# Fitting an antibody to the loops of an acetyltransferase

A lysine, with its long hydrocarbon stem and positively charged tip, sits in a loop of our target, 2,3,4,5-tetrahydropyridine-2,6-dicarboxylate N-acetyltransferase. A histidine, a proline and a glutamine follow close behind, so one short stretch offers charged, polar and nonpolar surfaces.

The target sequence: MGKNYVDIEDGRGGTLRYRKHANGRGLIAHGAKVHPQAVVEAGAYVEPGAKVGAGAHVARGAWIEPEAIVGVNARIEAHAHIGQGAVIGDGATIGVRTEIGTGAHIARGAKIGDDETVAAGMNLDTDRKGLWLAA

The starting binder, an antibody Fv: VH: QVQLQESGAGLVKPSETLSLTCGVAGGSINNYAWSWIRQPPGKGLEWIGEIFNSGLTRYNPSLKSRVTISVDTSKSQFSLKLSSVTAADTAVYYCAREGPEGGFFGGLEYWGQGTLVTVSS VL: DIQMTQSPSILSASVGDRVTITCRASQSIDDYLAWYQQKPGKAPTLVIYDASKLQSGVPSRFSGTESGTEFTLTISSLQPDDFATYYCQQDDEDSITFGQGTKLEIK

In silico complex, binder last:
């Protein structure tokens, strides 16, 4: 599958270049990094500087904002919004229409249900005494 | 440390199926893509394909019709089958694991030692 | 398919030299490029990934740079252990392709 770019106006007189991801046909911005074994469905967007790991699944209508990280095997359900610079841990699940705020961190394996809002900067880790003692 | 070891028959007759297994020790097979690569004697490297532990695969388009890669997570192994071989398939075969950024595309971080497979009557 | 053209095919150099090896992609591949070192009879070892990131354990005399579709591996001061064959490798999301190789020989 050759790379087919679509130019989208950014509302400031410029354009952003996107390509369709081979596995699912979602739109990947120039400057984003999506593993070939990740699925990004049509109707989803991955913005500049974002990363999507192997085995991750970004469902239709989901939006991965700039610099966000979607971990290996993570699942981003339909119409979920992953805020700028947010980190979704490996194997985590983000429910349908859920919004993850800018810079939030979601722990490995965590499940965030549908229609939730996680505040900007929030750190939803699994509480482990060893991990928190270093802070 | 992750260690990879290829095994299988070193001699295969033309038109038969080449079959190799890569054993993985010292780490989990999960959460990584695993590749097969080959190198004809005195020549360059050729990627054959990869598999992710979910079963998702990518294959070299020039070999795709003849290649099957599979994974057995319970045995920490992944395998290569290449059908209808000819002398052109004589090569050292390597298995490798992606890294170093934990499944966020990078290079092939760990390699097996390689095993020579000769296709000859 | 993206073609990787690696040059030179053979490079003769002396210990202490600064050497460069170049790979050119036929199309844009962003920073989806790695460099490998291979010694005779051994498996390749990863040197550089993501065009410019140094693999753990690799000496700092190795570096990688990119400009457009041209990628360069540099060894700033060649050591005896550096004589080997070097390969670049790209991933265009459909497949992985290696360059033809550069044999770095003692002059």
């Amino acid at each position: 599958m050759g790379k087919n770019y679509v130019d989208i106006e950014d509302g400031r007189g410029g354009t952003l270049r996107y390509r369709k991801h081979a596995n699912g046909r979602g739109l990947i911005a120039h400057g984003a990094k999506v593993h070939p074994q990740a699925v990004v469905e049509a109707g989803a967007y991955v913005e500049p500087g974002a990363k999507v790991g192997a085995g991750a699944h970004v469902a239709r209508g989901a939006w991965i904002e700039p610099e966000a990280i979607v971990g290996v095997n993570a699942r981003i359900e339909a119409h979920a919004h992953i805020g700028q610079g947010a980190v979704i841990g490996d194997g985590a699940t983000i429910g349908v229409r859920t919004e993850i705020g800018t810079g939030a961190h979601i722990a490995r394996g965590a499940k965030i249900g549908d229609d939730e809002t996680v505040a900007a900067g929030m750190n939803l880790d699994t509480d482990r005494k060893g991990l928190w003692l270093a802070a | 440390q992750v260690q990879l070891q290829e095994s299988g028959a070193g001699l295969v007759k033309p038109s038969e199926t080449l079959s190799l297994t890569c054993g993985v020790a010292g780490g989990s097979i999960n959460n990584y893509a695993w590749s097969w690569i080959r190198q004809p004697p005195g020549k360059g490297l050729e990627w054959i394909g990869e598999i992710f532990n979910s079963g998702l695969t990518r294959y070299n388009p020039s070999l795709k019709s003849r290649v099957t890669i599979s994974v057995d997570t319970s045995k920490s192994q992944f395998s290569l089958k290449l059908s209808s071989v000819t002398a052109a398939d004589t090569a050292v075969y390597y298995c490798a694991r992606e890294g170093p950024e934990g499944g966020f595309f990078g290079g092939l971080e760990y390699w097996g030692q390689g095993t020579l497979v000769t296709v000859s009557s | 398919d993206i073609q990787m053209t690696q040059s030179p095919s053979i490079l003769s150099a002396s210990v202490g030299d600064r050497v460069t090896i170049t790979c050119r992609a036929s199309q844009s591949i962003d920073d989806y490029l790695a460099w490998y070192q291979q010694k005779p009879g051994k498996a390749p070892t990863l040197v550089i990934y993501d065009a410019s990131k140094l693999q753990s354990g690799v000496p700092s005399r190795f570096s990688g740079t990119e400009s457009g579709t041209e990628f360069t591996l540099t060894i700033s001061s060649l050591q005896p252990d550096d004589f080997a064959t070097y390969y670049c490798q790209q991933d265009d999301e459909d497949s992985i392709t290696f360059g033809q190789g550069t044999k770095l020989e003692i002059k």

HC and LC mark the binder's heavy and light chains, each numbered sequentially rather than by an antibody convention. The structures here are modeled, so read every effect on binding as a prediction, not a measurement. Each step makes one or more replacements in the reference, the best design so far, and is compared with it. The first reference is the starting Fv, which has no reliable placement on the target.

## CDR-H3 and the surrounding loops

Step 1 combines HC Gly103Asn in CDR-H3 with LC Ile29Glu and LC Tyr32Leu in CDR-L1, and the variant is predicted to be affinity-lowering. It restricts a flexible backbone, puts a charge in place of a hydrophobic side chain and removes an aromatic ring. Neither design docks convincingly, so no contact explains the loss.

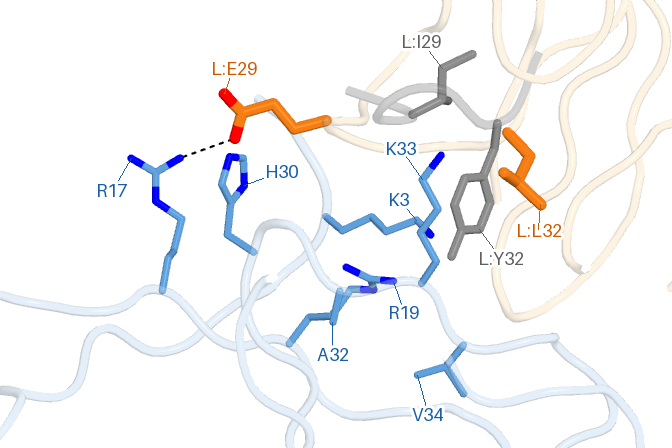
LC Tyr32Leu and LC Ile29Glu, with old side chains gray, new ones orange, and target residues including Arg19, Lys33 and Val34 blue. Dashes in these pictures mark polar contacts in a single prediction; the text goes by what most predictions agree on, which may be fewer bonds.

Step 2 alters all three heavy-chain CDRs. With HC Asn31Leu, HC Phe52Val and HC Gly103Tyr, the binder is expected to bind less tightly. The first gives up a polar amide, the second shrinks a hydrophobic side chain and the third adds a large ring. Placement remains uncertain, and their effects cannot be separated.

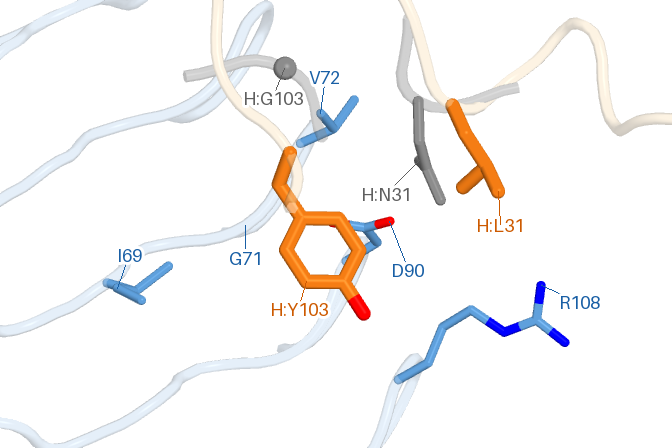
HC Gly103Tyr and HC Asn31Leu near target Ile69, Val72 and Asp90, with the old binder laid onto the new pose.

In step 3, owing to HC Gly103Ala and LC Ile96Trp, the modeled complex weakens. Alanine adds only a methyl group to CDR-H3, whereas tryptophan adds considerable bulk to CDR-L3. Either could alter a loop's shape, but there is no dependable interface on which to check this.

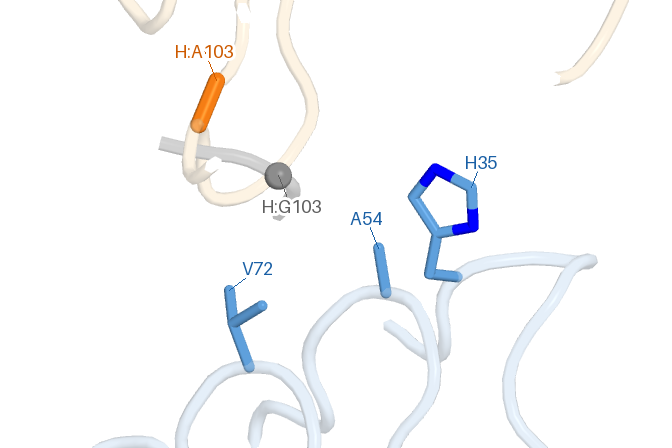
HC Gly103Ala with target His35, Ala54 and Val72.

In step 4, HC Phe104Leu appears detrimental to predicted binding. This lone replacement keeps the CDR-H3 position hydrophobic while trading a flat ring for a smaller, branched side chain. We may infer that size or shape matters here, although neither model supplies trustworthy contacts.

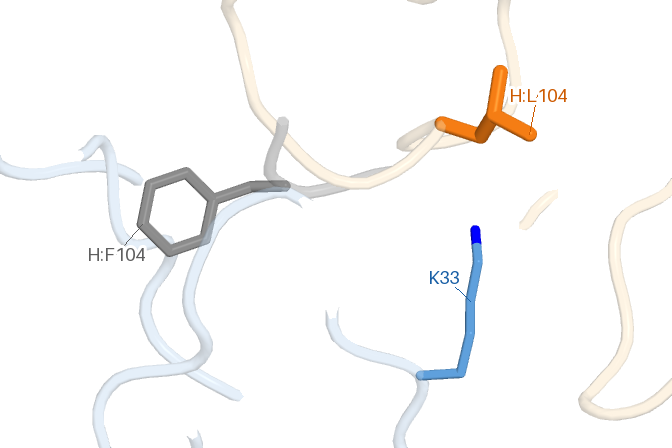
HC Phe104Leu near target Lys33, with the old binder superimposed on the new pose.

Step 5 pairs HC Gly103Ala with HC Phe105Tyr, and the prediction is for probably looser binding than the reference. Tyrosine preserves the aromatic ring and adds a hydroxyl. The Fv still finds no definite orientation, and we cannot tell which CDR-H3 change is responsible.

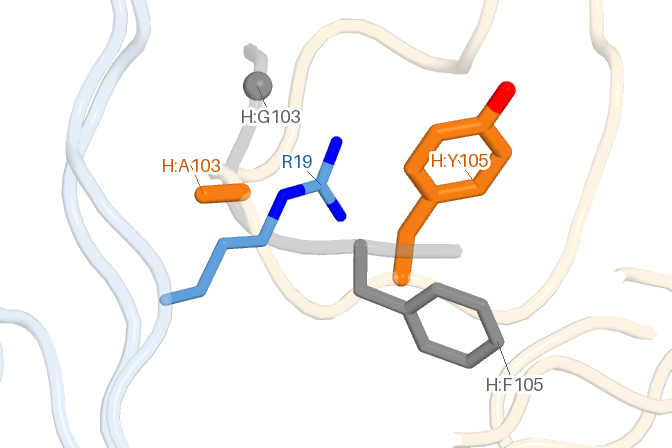
HC Phe105Tyr and HC Gly103Ala with target Arg19, the old binder overlaid on the new pose.

The step 6 variant, HC Pro100Arg, is computed to be affinity-lowering. Proline constrains the CDR-H3 backbone, while arginine frees it and brings a positive charge. Either difference might be costly, but no reliable contacts distinguish them.

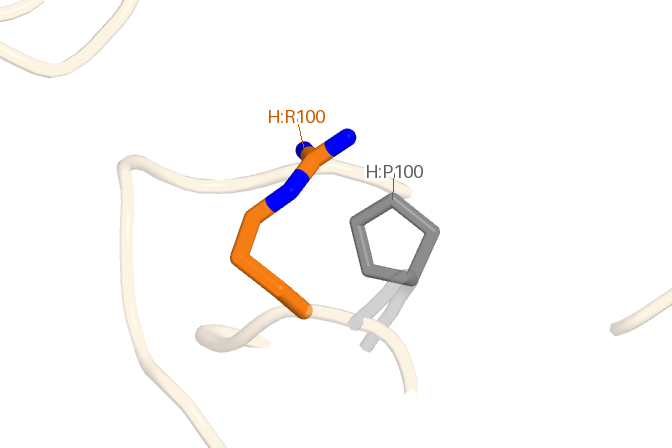
HC Pro100Arg, with no target residue close enough to be drawn.

Step 7 involves CDR-H3 and CDR-L3. With HC Glu98Ile, LC Asp92Tyr and LC Glu93Gly, the binder is expected to hold the target less tightly. Three carboxylates disappear at once, changing both net charge and hydrogen-bonding capacity. With the binding mode unresolved, the loss belongs only to the set.

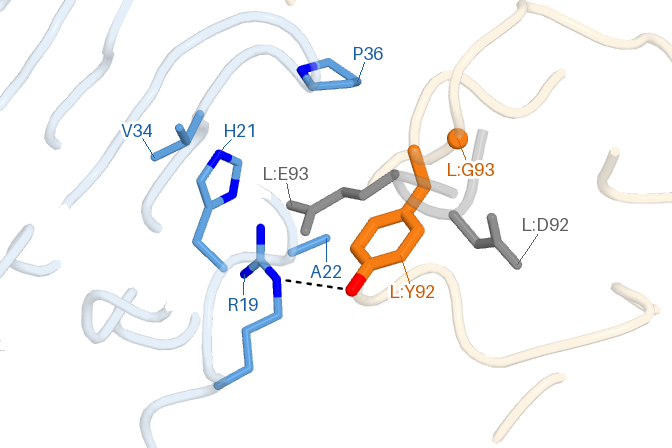
LC Glu93Gly and LC Asp92Tyr with target residues including Arg19, Ala22 and Pro36.

## CDR-H2

In step 8, HC Phe52Tyr and HC Leu56Val together weaken the predicted complex. Both look conservative, since one adds a hydroxyl to a ring and the other shortens an aliphatic side chain. Even such changes alter polarity and fit, though the docking is too uncertain to show how.

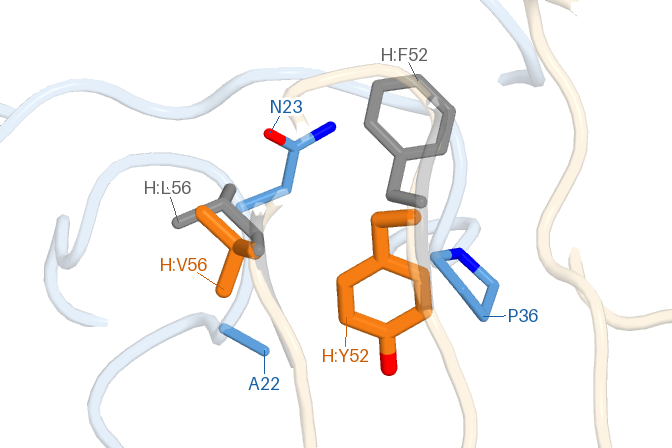
HC Phe52Tyr and HC Leu56Val near target Ala22, Asn23 and Pro36, with the old binder laid onto the new pose.

In step 9, HC Asn53Ser appears to harm binding in the model. Serine remains polar but has a shorter reach than asparagine and fewer ways to form hydrogen bonds. No established target contact accounts for the result.

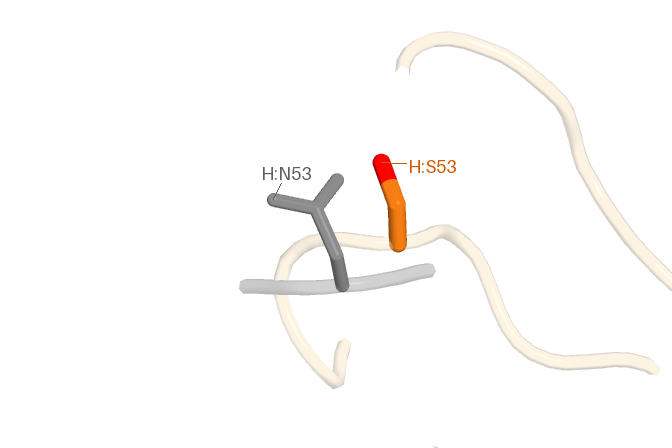
HC Asn53Ser, with no target residue near enough to show.

## Where the heavy and light loops meet

Step 10 joins HC Gly103Ala and HC Phe105Tyr to LC Asp91Tyr, a combination modeled as probably looser than the reference. Exchanging a CDR-L3 acid for an aromatic residue thus fails to rescue the pair from step 5. The binder's position is again unsettled.

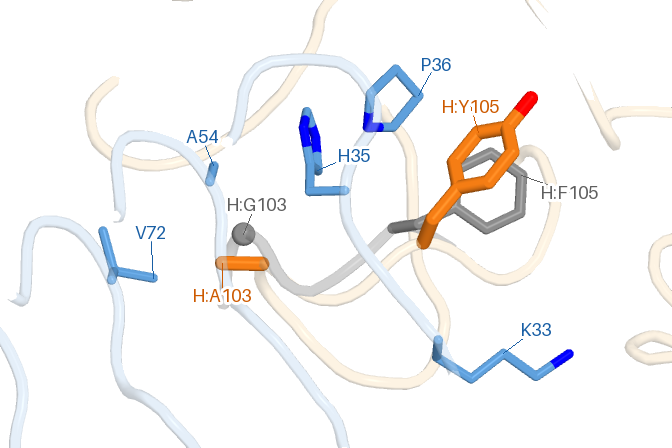
HC Phe105Tyr and HC Gly103Ala with target residues including Lys33, His35 and Pro36.

The step 11 variant, carrying HC Glu101Asp, LC Tyr32Glu and LC Lys53Asp, is predicted to lower affinity. It shortens a CDR-H3 acid and makes CDR-L1 and CDR-L2 more negative. Acids might seem a natural match for a lysine-bearing target, but salt bridges also need geometry, and no credible arrangement emerges. The starting Fv remains the reference.

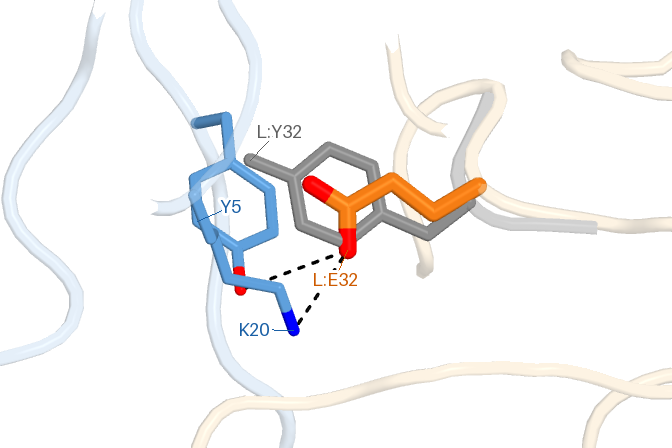
LC Tyr32Glu near target Tyr5 and Lys20, with the old binder superimposed on the new pose.

Step 12 involves CDR-H2, CDR-H3 and CDR-L3. With HC Phe52Leu, HC Phe105Tyr and LC Glu93Met, the binder is expected to bind far more tightly. Where the reference has no defined interface, this variant has one. HC Leu52 rests against target Gln37 and Ala54, HC Tyr105 lies along target Lys33, His35 and Pro36, and LC Met93 meets target Ala22 and Pro36.

The chemistry is plausible: aromatic rings sit well against proline and histidine, and methionine can cover nonpolar residues without the cost of burying a charge. Still, no replacement earns the credit alone, and HC Phe105Tyr also occurs in two losing variants, both containing HC Gly103Ala. All three replacements pass into the new reference.

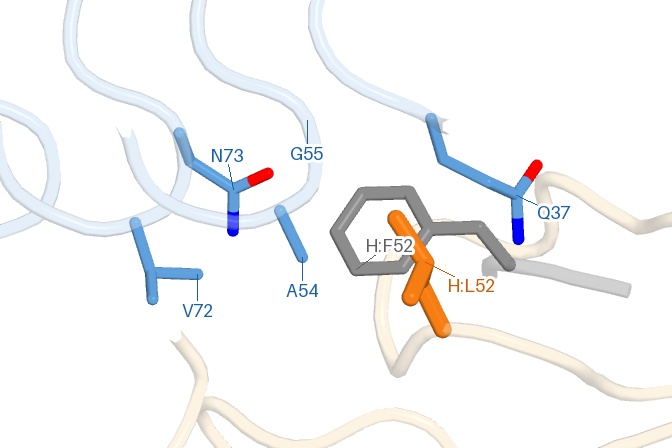
HC Phe52Leu with target residues including Gln37, Ala54 and Gly55.

## CDR-H2 and the rim of the interface

In step 13, owing to HC Ser54Thr and HC Pro100Arg, the computed complex weakens greatly. In the reference, HC Ser54 only grazes target Asn73, and HC Pro100 has no consistent target partner, yet the variant loses its defined placement. Direct contacts explain little of this. Because HC Pro100Arg also loses alone in step 6, a disturbed CDR-H3 shape is a reasonable suspicion, though the threonine may contribute.

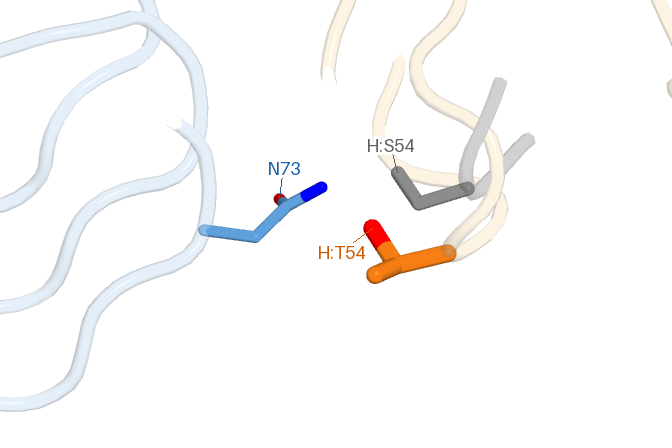
HC Ser54Thr beside target Asn73.

In step 14, HC Thr57His with LC Asp31Met appears beneficial to predicted binding. HC position 57 makes only glancing contact with target Gln37, both before and after. In CDR-L1, LC Asp31 gives up a salt bridge to target Lys33, and the incoming methionine lies against that lysine and target Gly31. A lysine's stem can accept a nonpolar partner, which may help offset the lost charge pair.

Contacts also shift elsewhere. The HC Tyr105 backbone gains a hydrogen bond to target Lys33 and LC Asp50 settles against the same residue, although LC Lys53 now brings a like charge close to it. HC Leu56 loses its packing against target Gln37, and LC Tyr32 and LC Asp91 lose theirs against target Pro36. The gain may reflect this wider adjustment and cannot be assigned to one replacement. Both are carried forward.

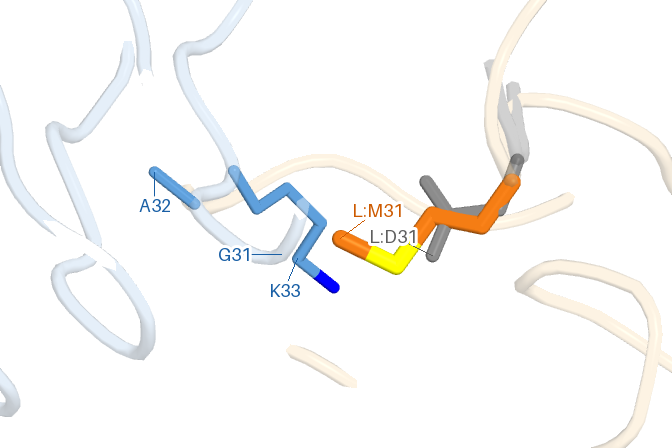
LC Asp31Met with target Gly31, Ala32 and Lys33.

## CDR-H2 around target Gln37

Step 15 makes HC Arg58Met, and predicted binding is probably far looser than for the reference. The arginine lies against target Pro36 and Gln37, whereas with methionine the Fv can no longer be placed reliably. A long, flexible side chain alone seems insufficient. The flat, charged guanidinium group may matter, although the reference shows no salt bridge from it to the target.

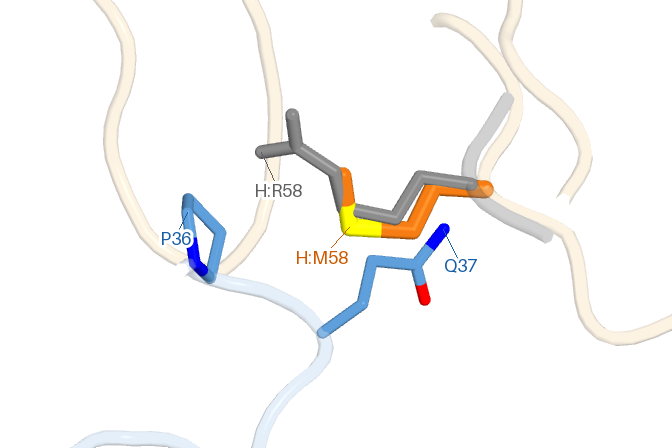
HC Arg58Met near target Pro36 and Gln37, with the variant laid onto the earlier design's pose.

The step 16 variant, HC Leu56Ser, is computed to be affinity-enhancing. Leucine merely brushes target Gln37, while serine forms a hydrogen bond with it. This replacement is isolated, so the credit is clear, and the likely reason is that a small hydroxyl suits the polar glutamine better than a poorly packed hydrophobic group does. HC Ser56 joins the reference.

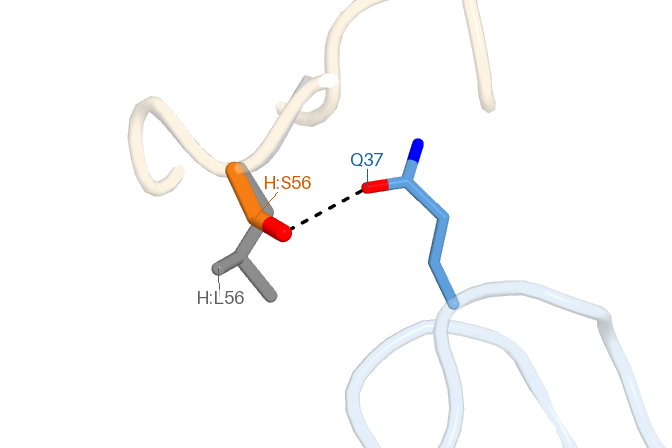
HC Leu56Ser beside target Gln37.

In step 17, with HC Leu52Arg, the binder is expected to bind far less tightly. Leucine fits against target Gln37 and Ala54, but the arginine variant has no dependable binding mode. A longer, charged side chain probably crowds this spot or pays too much to shed its water. Leucine stays.

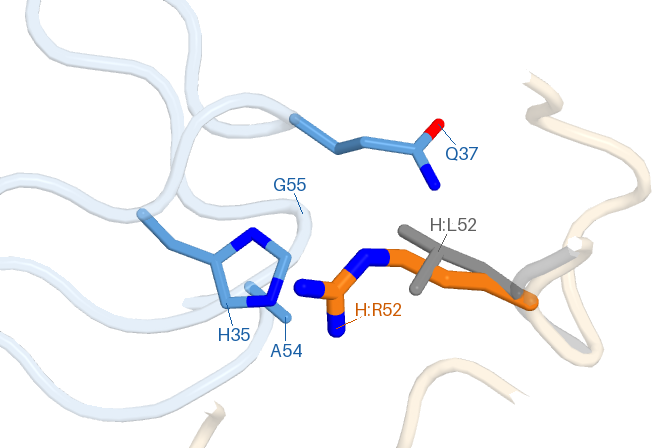
HC Leu52Arg near target His35, Gln37, Ala54 and Gly55, with the variant overlaid on the earlier design's pose.

## The whole interface

The best design is the one from step 16. It carries HC Phe52Leu, HC Leu56Ser, HC Thr57His, HC Phe105Tyr, LC Asp31Met and LC Glu93Met. It is predicted to bind far better than the starting Fv, with moderate confidence in the modeled interface.

Its sequence: VH: QVQLQESGAGLVKPSETLSLTCGVAGGSINNYAWSWIRQPPGKGLEWIGEILNSGSHRYNPSLKSRVTISVDTSKSQFSLKLSSVTAADTAVYYCAREGPEGGFYGGLEYWGQGTLVTVSS VL: DIQMTQSPSILSASVGDRVTITCRASQSIDMYLAWYQQKPGKAPTLVIYDASKLQSGVPSRFSGTESGTEFTLTISSLQPDDFATYYCQQDDMDSITFGQGTKLEIK

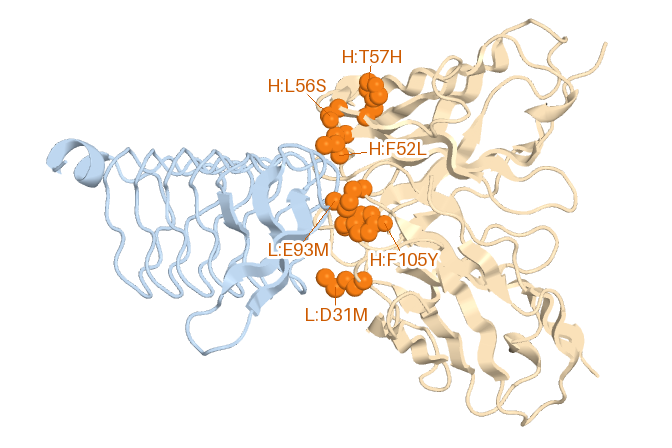
The whole final complex, with the target pale blue, the binder pale orange and side chains that differ from the start as orange spheres.

The predictions favor a binder that surrounds the target loop from Lys33 to Gln37. Target Lys33 takes mixed partners: salt bridges from HC Glu101 and LC Asp50, a hydrogen bond from the HC Tyr105 backbone, and packing from LC Met31 and LC Tyr32. The latter also hydrogen-bonds to target Arg19 and the backbone of target Val34. LC Lys53 remains near target Lys33 and Lys51, a possible repulsion that no step tests alone.

In the middle of the loop, the favored design lays an aromatic ring, HC Tyr105, over target His35 and Pro36, while HC Glu98 hydrogen-bonds to the histidine. Flexible, uncharged LC Met93 covers target Pro36 and Arg19. Target Gln37 takes hydrogen bonds from HC Glu50, HC Ser56 and the HC His57 backbone, with HC Leu52 and HC Arg58 alongside. Single replacements support a small polar residue at HC 56, leucine over arginine at HC 52, and arginine over methionine at HC 58.

Beside this loop, HC Phe104 spreads across target Lys51 to Gly53 and Ile69 to Gly71. HC Glu101 also pairs with target Lys51, HC Asn31 meets target Val72, and HC Gly103 shares a backbone-to-backbone hydrogen bond with target Ala54. Every variant replacing that glycine fares worse, though always alongside other changes.

Overall, the predictions favor keeping the proline, glycine and aromatic rings of CDR-H3 and giving target Gln37 polar partners. They disfavor arginine at HC 52 or HC 100, leucine at HC 104, serine at HC 53 and methionine at HC 58.